Mutational analysis of a minibinder designed against a Sporichthya monooxygenase

The target was an antibiotic biosynthesis monooxygenase from Sporichthya, or possibly one domain of it. The site comprised a largely hydrophobic helical stretch and the more polar loop that follows it.

Target sequence: MLLVARVPGITDPTEFQAEAEAALAALATRPGWVSGRIGRALDDPDCWVLVCEWDDVGSGRRGLTTGAVRIAIMPLMARLPNEPGTFEIVSCA

Starting binder, 71 residues: SEEQEKEIKKLIKLVAFALYMAIKYFREMLKELKETGDEKKIEFNRRKFLSHFSLTVFDVKKLIKKIKEAQ

Here is the predicted structure of the unmutated complex.
């Protein structure tokens, strides 16, 4: 499963990066975690992206709904855009 | 106990946040219904609302159980 979250309008990049890193650290403790990346838009420096990967949709859903993880990701969840953010992986190259 | 109080405080935060997220998506659903009529966006926000509302109900049940155990 992929989580792709575009987060525009970040005014405090140090605070956001700390929140995103804490979220990734909590998620990484859960079974089926593959990787997480924090990116910054090259043409809009106030826009950030999180890209997370799990082995499967079940692992991703279980990780995201774990109580301790849900506490850790609250600041990030409050910032998420109103758009689809979780995806099934249909092909890899 | 101190551990029981800590767990109750965590559950209160989870309830409050899940409810906040549910209300947020409900407001977005109404906004799309009123402003655009975009059925895909309306359905997306409806599903997100119901997902967070279900979490709210689940967390409230856990909170009540933990409060009763602490008595």

On the target, the helical stretch included Arg70, Ile71, Met74, Met77 and Ala78, and the loop included Asn82, Glu83 and Pro84. The binder met this surface with two helices. Each round mutated the best binder so far, termed the baseline. All structures and effects were computed, not measured, and came from scoring predicted interfaces.

Round 1 changed tyrosine 25 to glutamate, leucine 55 to alanine and aspartate 59 to glutamate. Tyr25, on the binder's first helix, grazed target Asn82. On the second helix, Leu55 lay against target Arg70 and Asp59 formed a salt bridge with it. The variant was predicted to bind worse and had no reliable pose. Glutamate preserved the charge at position 59, but its extra length or the loss of leucine packing may have disturbed the hold on the arginine.

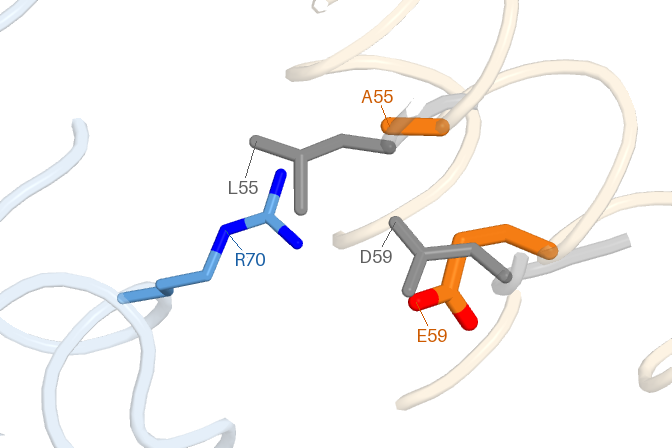
Aspartate 59 to glutamate and leucine 55 to alanine beside target Arg70, with old side chains in gray, new ones in orange and target residues in blue. Only one of the repeated predictions is pictured each time, with dashes for its possible hydrogen bonds; the description keeps to bonds found in a majority of the models.

Round 2 changed phenylalanine 17 to methionine and alanine 18 to tryptophan, both on the first helix. Phe17 rested on target Met74, Met77 and Ala78, while Ala18 just reached target Arg70. The predicted effect was negative. The binder could not be placed with confidence, possibly because tryptophan was too bulky for position 18.

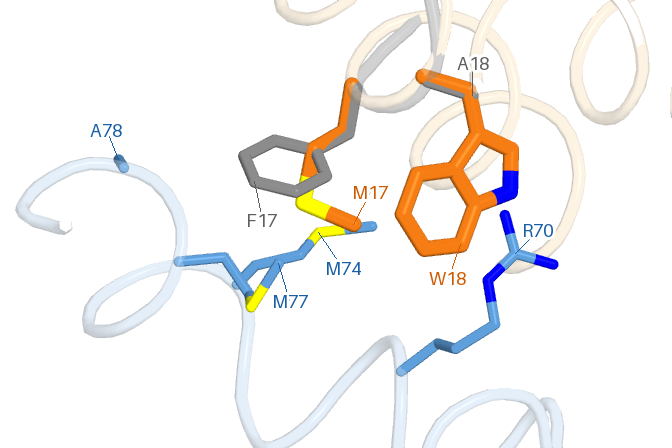
Phenylalanine 17 to methionine and alanine 18 to tryptophan, overlaid on the baseline pose with target Arg70, Met74, Met77 and Ala78.

Round 3 paired leucine 14 to glutamine with asparagine 45 to arginine. Leu14 on the first helix contacted target Arg70, Ile71 and Met74, and Asn45 on the second hydrogen-bonded to target Asn82. This design was inferior by the score, and its pose was uncertain. Either a polar amide in a hydrophobic patch or the loss of a short hydrogen-bonding partner could have been responsible.

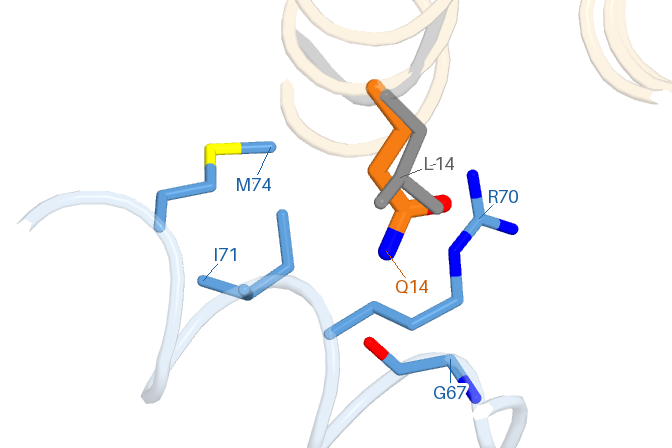
Leucine 14 to glutamine, overlaid on the baseline pose with target Gly67, Arg70, Ile71 and Met74.

In round 4, the mutation was lysine 40 to histidine, at a second-helix position with no persistent target contact. The predicted effect was positive, and the variant became the baseline. His40 also stayed clear of the target, although binder Lys13 now lay against target Met74. The contacts offered no direct explanation for the gain.

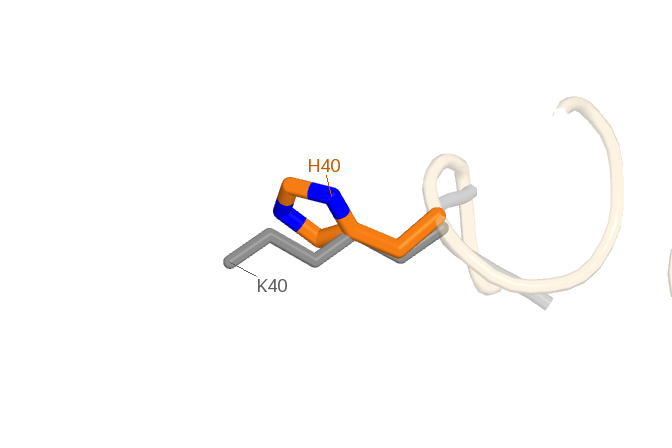
Lysine 40 to histidine, with no target residue near enough to draw.

Round 5 combined alanine 18 to histidine, tyrosine 25 to histidine and leucine 55 to phenylalanine. Target Arg70 had light contact with Ala18 and fuller contact with Leu55, and Tyr25 brushed target Asn82. The combination was predicted to bind much worse, with no dependable pose. The new rings at positions 18 and 55 may have crowded the arginine.

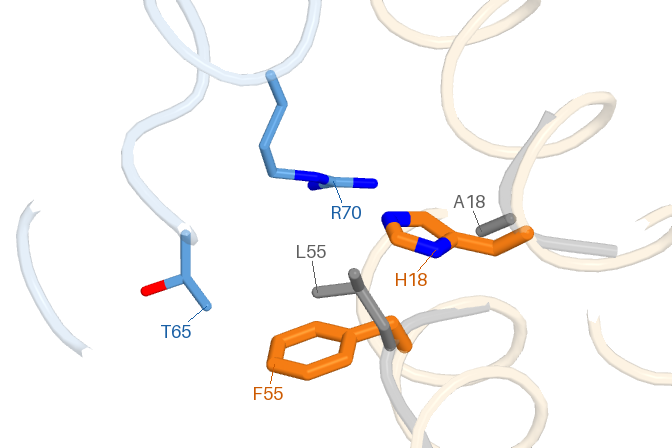
Leucine 55 to phenylalanine and alanine 18 to histidine, overlaid on the baseline pose with target Thr65 and Arg70.

Round 6 changed lysine 24 to tryptophan and asparagine 45 to tyrosine. Lys24 on the first helix made marginal contact with target Leu80, and Asn45 hydrogen-bonded to target Asn82. The pair was expected to reduce affinity sharply and left the binding mode unresolved. Tyrosine probably could not reproduce the asparagine's hydrogen bond, though the tryptophan may also have contributed.

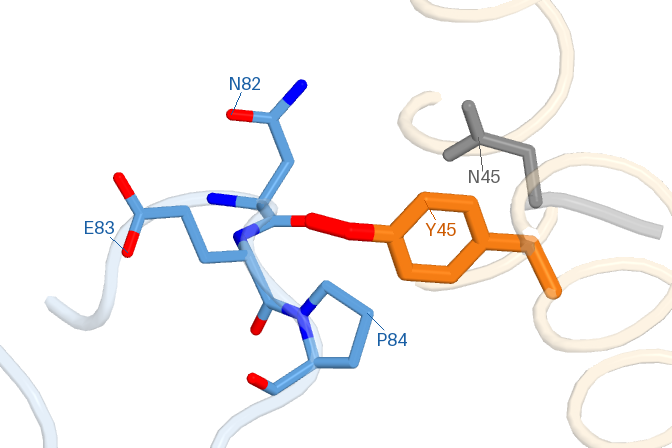
Asparagine 45 to tyrosine beside target Asn82, Glu83 and Pro84.

Round 7 introduced phenylalanine 17 to glutamate, lysine 24 to methionine and leucine 55 to isoleucine. Phe17 covered the target's methionine patch, Lys24 grazed target Leu80, and Leu55 leaned on target Arg70. By the score, the result was far inferior. No reliable pose emerged, and burying a carboxylate among hydrophobic side chains was one plausible cause.

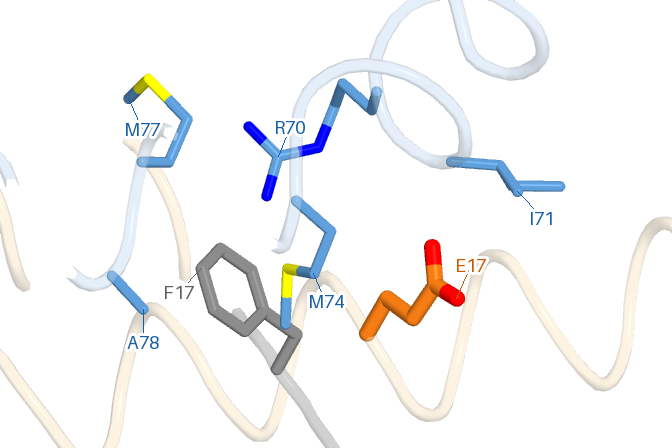
Phenylalanine 17 to glutamate with target Arg70, Ile71, Met74, Met77 and Ala78.

Round 8 tested leucine 55 to phenylalanine alone, replacing a side chain that lay against target Arg70. The mutant was predicted to bind worse. Phe55 kept that contact and also reached target Thr65, so touching more of the target was not sufficient. The rigid ring may have fitted less well than leucine.

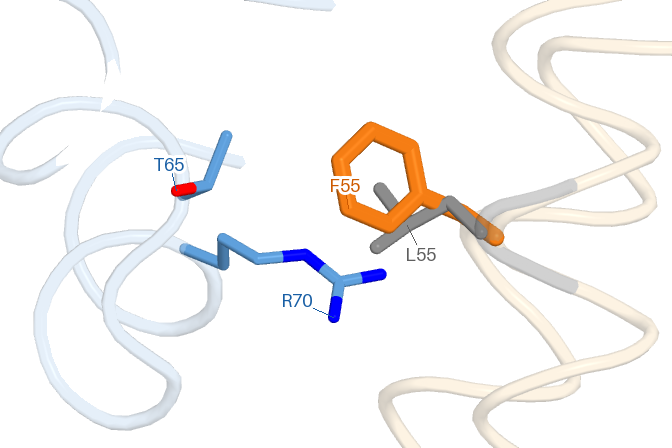
Leucine 55 to phenylalanine beside target Thr65 and Arg70.

Round 9 isolated alanine 18 to histidine, where the original methyl group only just met target Arg70. The predicted effect was strongly negative, and the binder lost its well-defined placement. This suggested that there was little room for a large side chain beside the arginine.

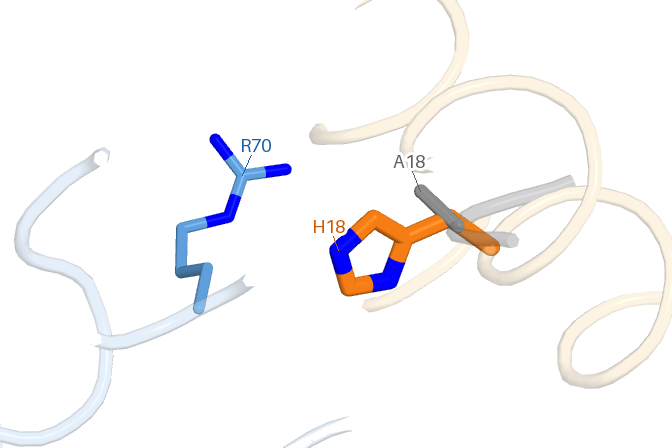
Alanine 18 to histidine beside target Arg70.

Round 10 changed leucine 14 to alanine, lysine 24 to leucine and glutamate 28 to leucine along the first helix. Leu14 sat among target Arg70, Ile71 and Met74, whereas Lys24 and Glu28 only brushed target Leu80 and Asn82, respectively. The variant was far inferior by the score and could not be positioned reliably. Truncating Leu14 may have removed packing that new leucines at the rim could not replace.

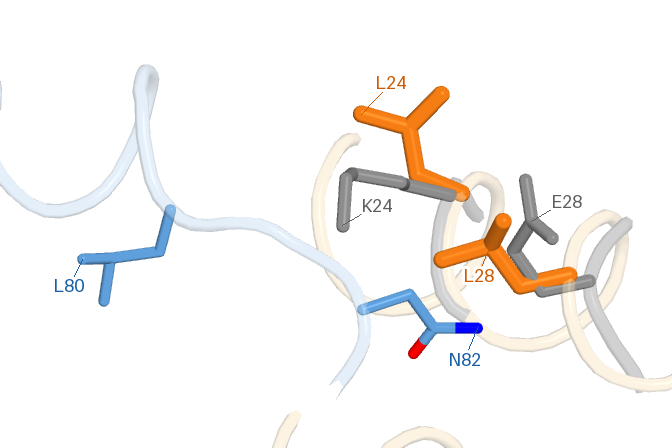
Glutamate 28 to leucine and lysine 24 to leucine, overlaid on the baseline pose with target Leu80 and Asn82.

Round 11 paired lysine 13 to aspartate with leucine 55 to alanine. The original residues rested against target Met74 and Arg70, respectively. These mutations were expected to reduce affinity greatly. The pose was uncertain, but both shortened a contacting side chain, which made lost nonpolar packing a reasonable inference.

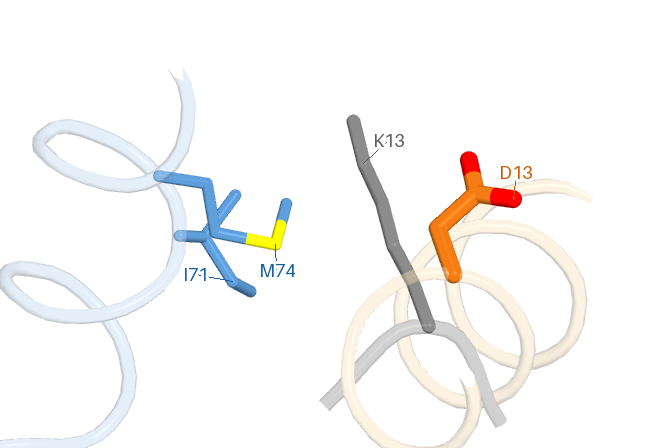
Lysine 13 to aspartate near target Ile71 and Met74.

Round 12 changed methionine 21 to tryptophan and glutamate 28 to serine. In the baseline, these first-helix residues made only slight contact with target Met77 and Asn82, respectively. The variant was predicted to bind better, and both mutations were carried forward. Trp21 settled against target Met77 and Ala78, Ser28 still only grazed Asn82, and binder Leu55 gained contact with target Thr65. The broad indole probably covered the hydrophobic patch more fully, although its effect was not separated from that of the serine.

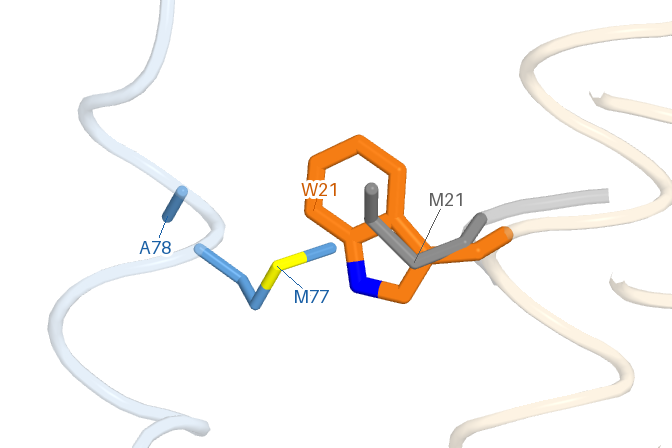
Methionine 21 to tryptophan beside target Met77 and Ala78.

Round 13 combined phenylalanine 17 to leucine, alanine 18 to histidine and valine 57 to isoleucine. Phe17 now contacted target Met74 and Met77, Ala18 brushed target Arg70, and Val57 on the second helix had no lasting contact. A large negative effect was predicted, with no trustworthy pose. Given round 9, the histidine was the likeliest cause.

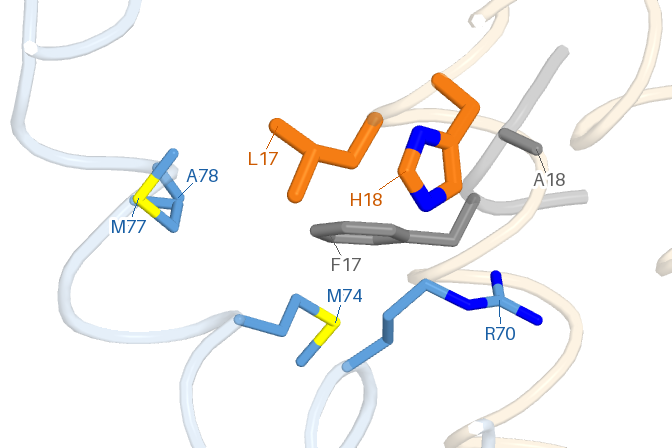
Phenylalanine 17 to leucine and alanine 18 to histidine with target Arg70, Met74, Met77 and Ala78.

Round 14 applied alanine 18 to histidine alone to the Trp21 baseline, in which the alanine still lay at the edge of target Arg70. The mutant was again predicted to bind much worse and lacked a settled pose. The apparent size restriction therefore persisted, and it could have accounted for round 13 by itself.

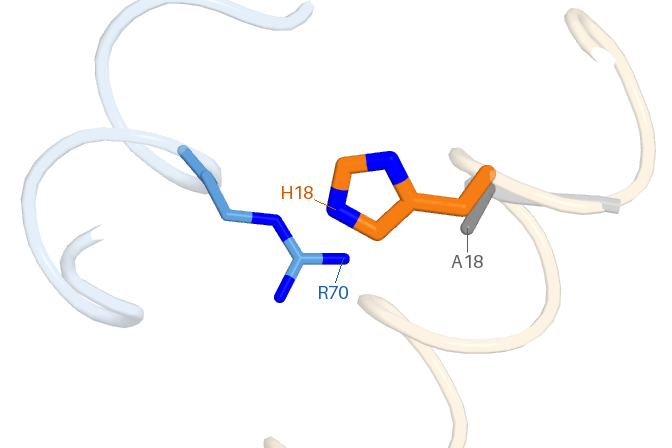
Alanine 18 to histidine, overlaid on the baseline pose with target Arg70.

Round 15 repeated leucine 55 to phenylalanine, now that the leucine contacted both Thr65 and Arg70 of the target. The design was far inferior by the score, a larger loss than in round 8, and this time its placement was unreliable. With leucine already reaching both residues, the ring may have added only bulk.

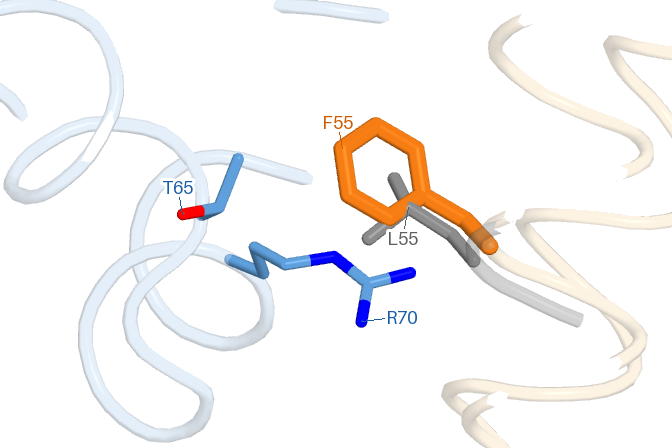
Leucine 55 to phenylalanine with target Thr65 and Arg70.

Round 16 changed lysine 13 to leucine, phenylalanine 17 to leucine and tyrosine 25 to histidine. Lys13 lay against target Met74, Phe17 against target Met74 and Met77, and Tyr25 at the edge of target Asn82. The set was expected to enhance affinity and became the baseline. Leu13 met target Ile71, Leu17 retained Met74, and His25 hydrogen-bonded to Asn82. Binder Ser28 also gained a hydrogen bond to Asn82, while binder Leu14 added contact with target Gly67 and a backbone hydrogen bond to target Arg70. The first helix appeared to have seated more closely, though no single mutation could be credited. Leu17 and His25 had each appeared earlier alongside His18, which may have masked any benefit.

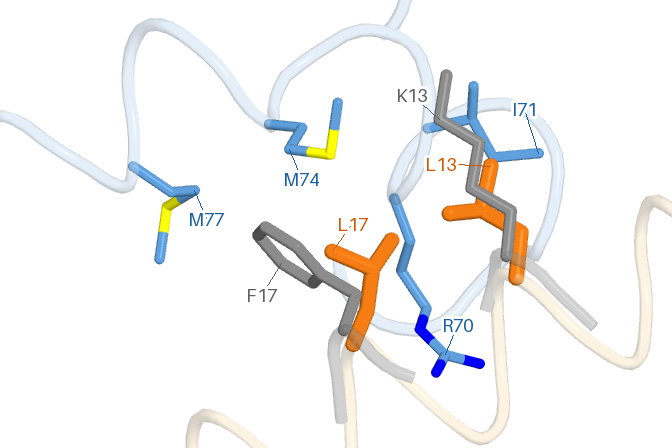
Phenylalanine 17 to leucine and lysine 13 to leucine with target Arg70, Ile71, Met74 and Met77.

Round 17 changed leucine 13 to valine and leucine 14 to methionine. Leu13 touched target Ile71, and Leu14 sat among target Gly67, Arg70 and Ile71, with its backbone hydrogen bond to the arginine. The predicted effect was strongly negative, and no clear binding mode remained. Because both replacements were hydrophobic, side-chain shape probably mattered at one or both positions.

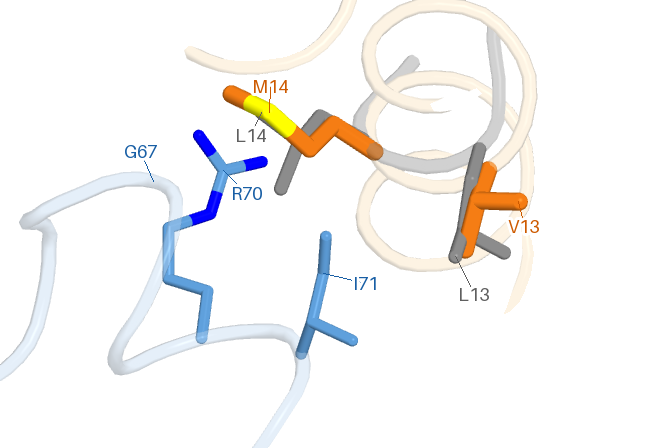
Leucine 14 to methionine and leucine 13 to valine with target Gly67, Arg70 and Ile71.

In round 18, the mutation was phenylalanine 44 to histidine, at a second-helix position lying across target Asn82, Glu83 and Pro84. Predicted binding was essentially unchanged, and the baseline kept Phe44. His44 stayed against Glu83 and Pro84 and hydrogen-bonded to Asn82. The polar interaction may have offset the smaller nonpolar surface.

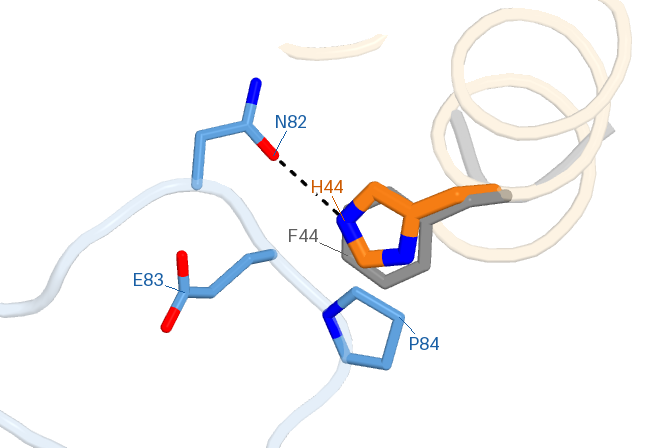
Phenylalanine 44 to histidine beside target Asn82, Glu83 and Pro84.

Round 19 changed threonine 56 to valine and lysine 62 to serine, neither of which had a steady target contact from its place on the second helix. The variant was superior by the score and became the baseline. The new residues did not engage the target either, so the contacts left this gain unexplained.

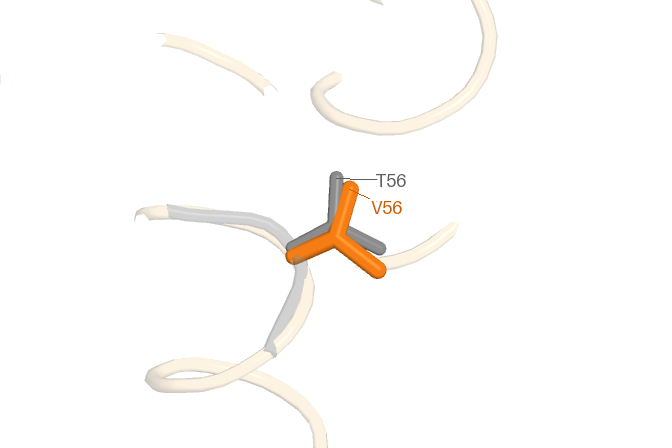
Threonine 56 to valine, with no target residue near enough to draw.

The round 19 design was the best overall. It had a confidently modelled interface and was predicted to bind far better than the starting binder, from which it differed by Leu13, Leu17, Trp21, His25, Ser28, His40, Val56 and Ser62.

Final binder: SEEQEKEIKKLILLVALALYWAIKHFRSMLKELKETGDEHKIEFNRRKFLSHFSLVVFDVKSLIKKIKEAQ

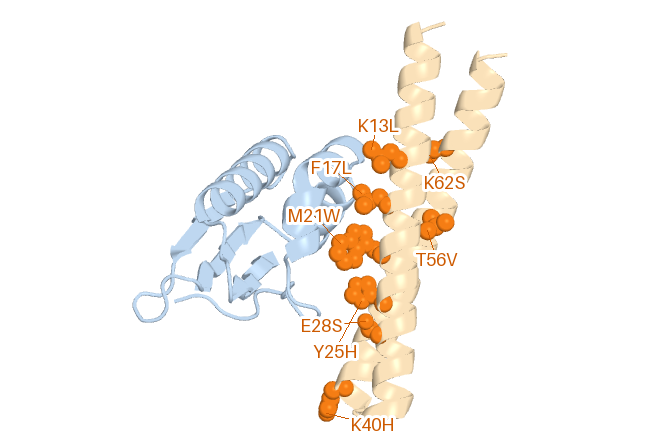
The final complex, with the target in pale blue, the binder in pale orange and side chains that differ from the start as orange spheres.

Overall, the predictions favored a hydrophobic face on the binder's first helix, shaped to the target's helical stretch. It consisted of leucines at positions 13 and 14 around target Ile71, which binder Lys10 also contacted, leucine at 17 against target Met74, and tryptophan at 21 over target Met77 and Ala78. At the target loop, they favored compact polar residues, with binder His25, Ser28 and Asn45 hydrogen-bonding to Asn82, and a phenylalanine or histidine ring at 44 against Glu83 and Pro84. Target Arg70 was best accommodated by binder Leu55 for packing, Asp59 for a salt bridge and the small Ala18 alongside.

The predictions most clearly disfavored histidine at binder position 18 and phenylalanine at 55, each of which was tested alone. Evidence from combined mutations, and therefore less certain, also argued against tryptophan at 18, acidic residues at 13 or 17, replacing Leu14, truncating Leu55 and enlarging Asn45.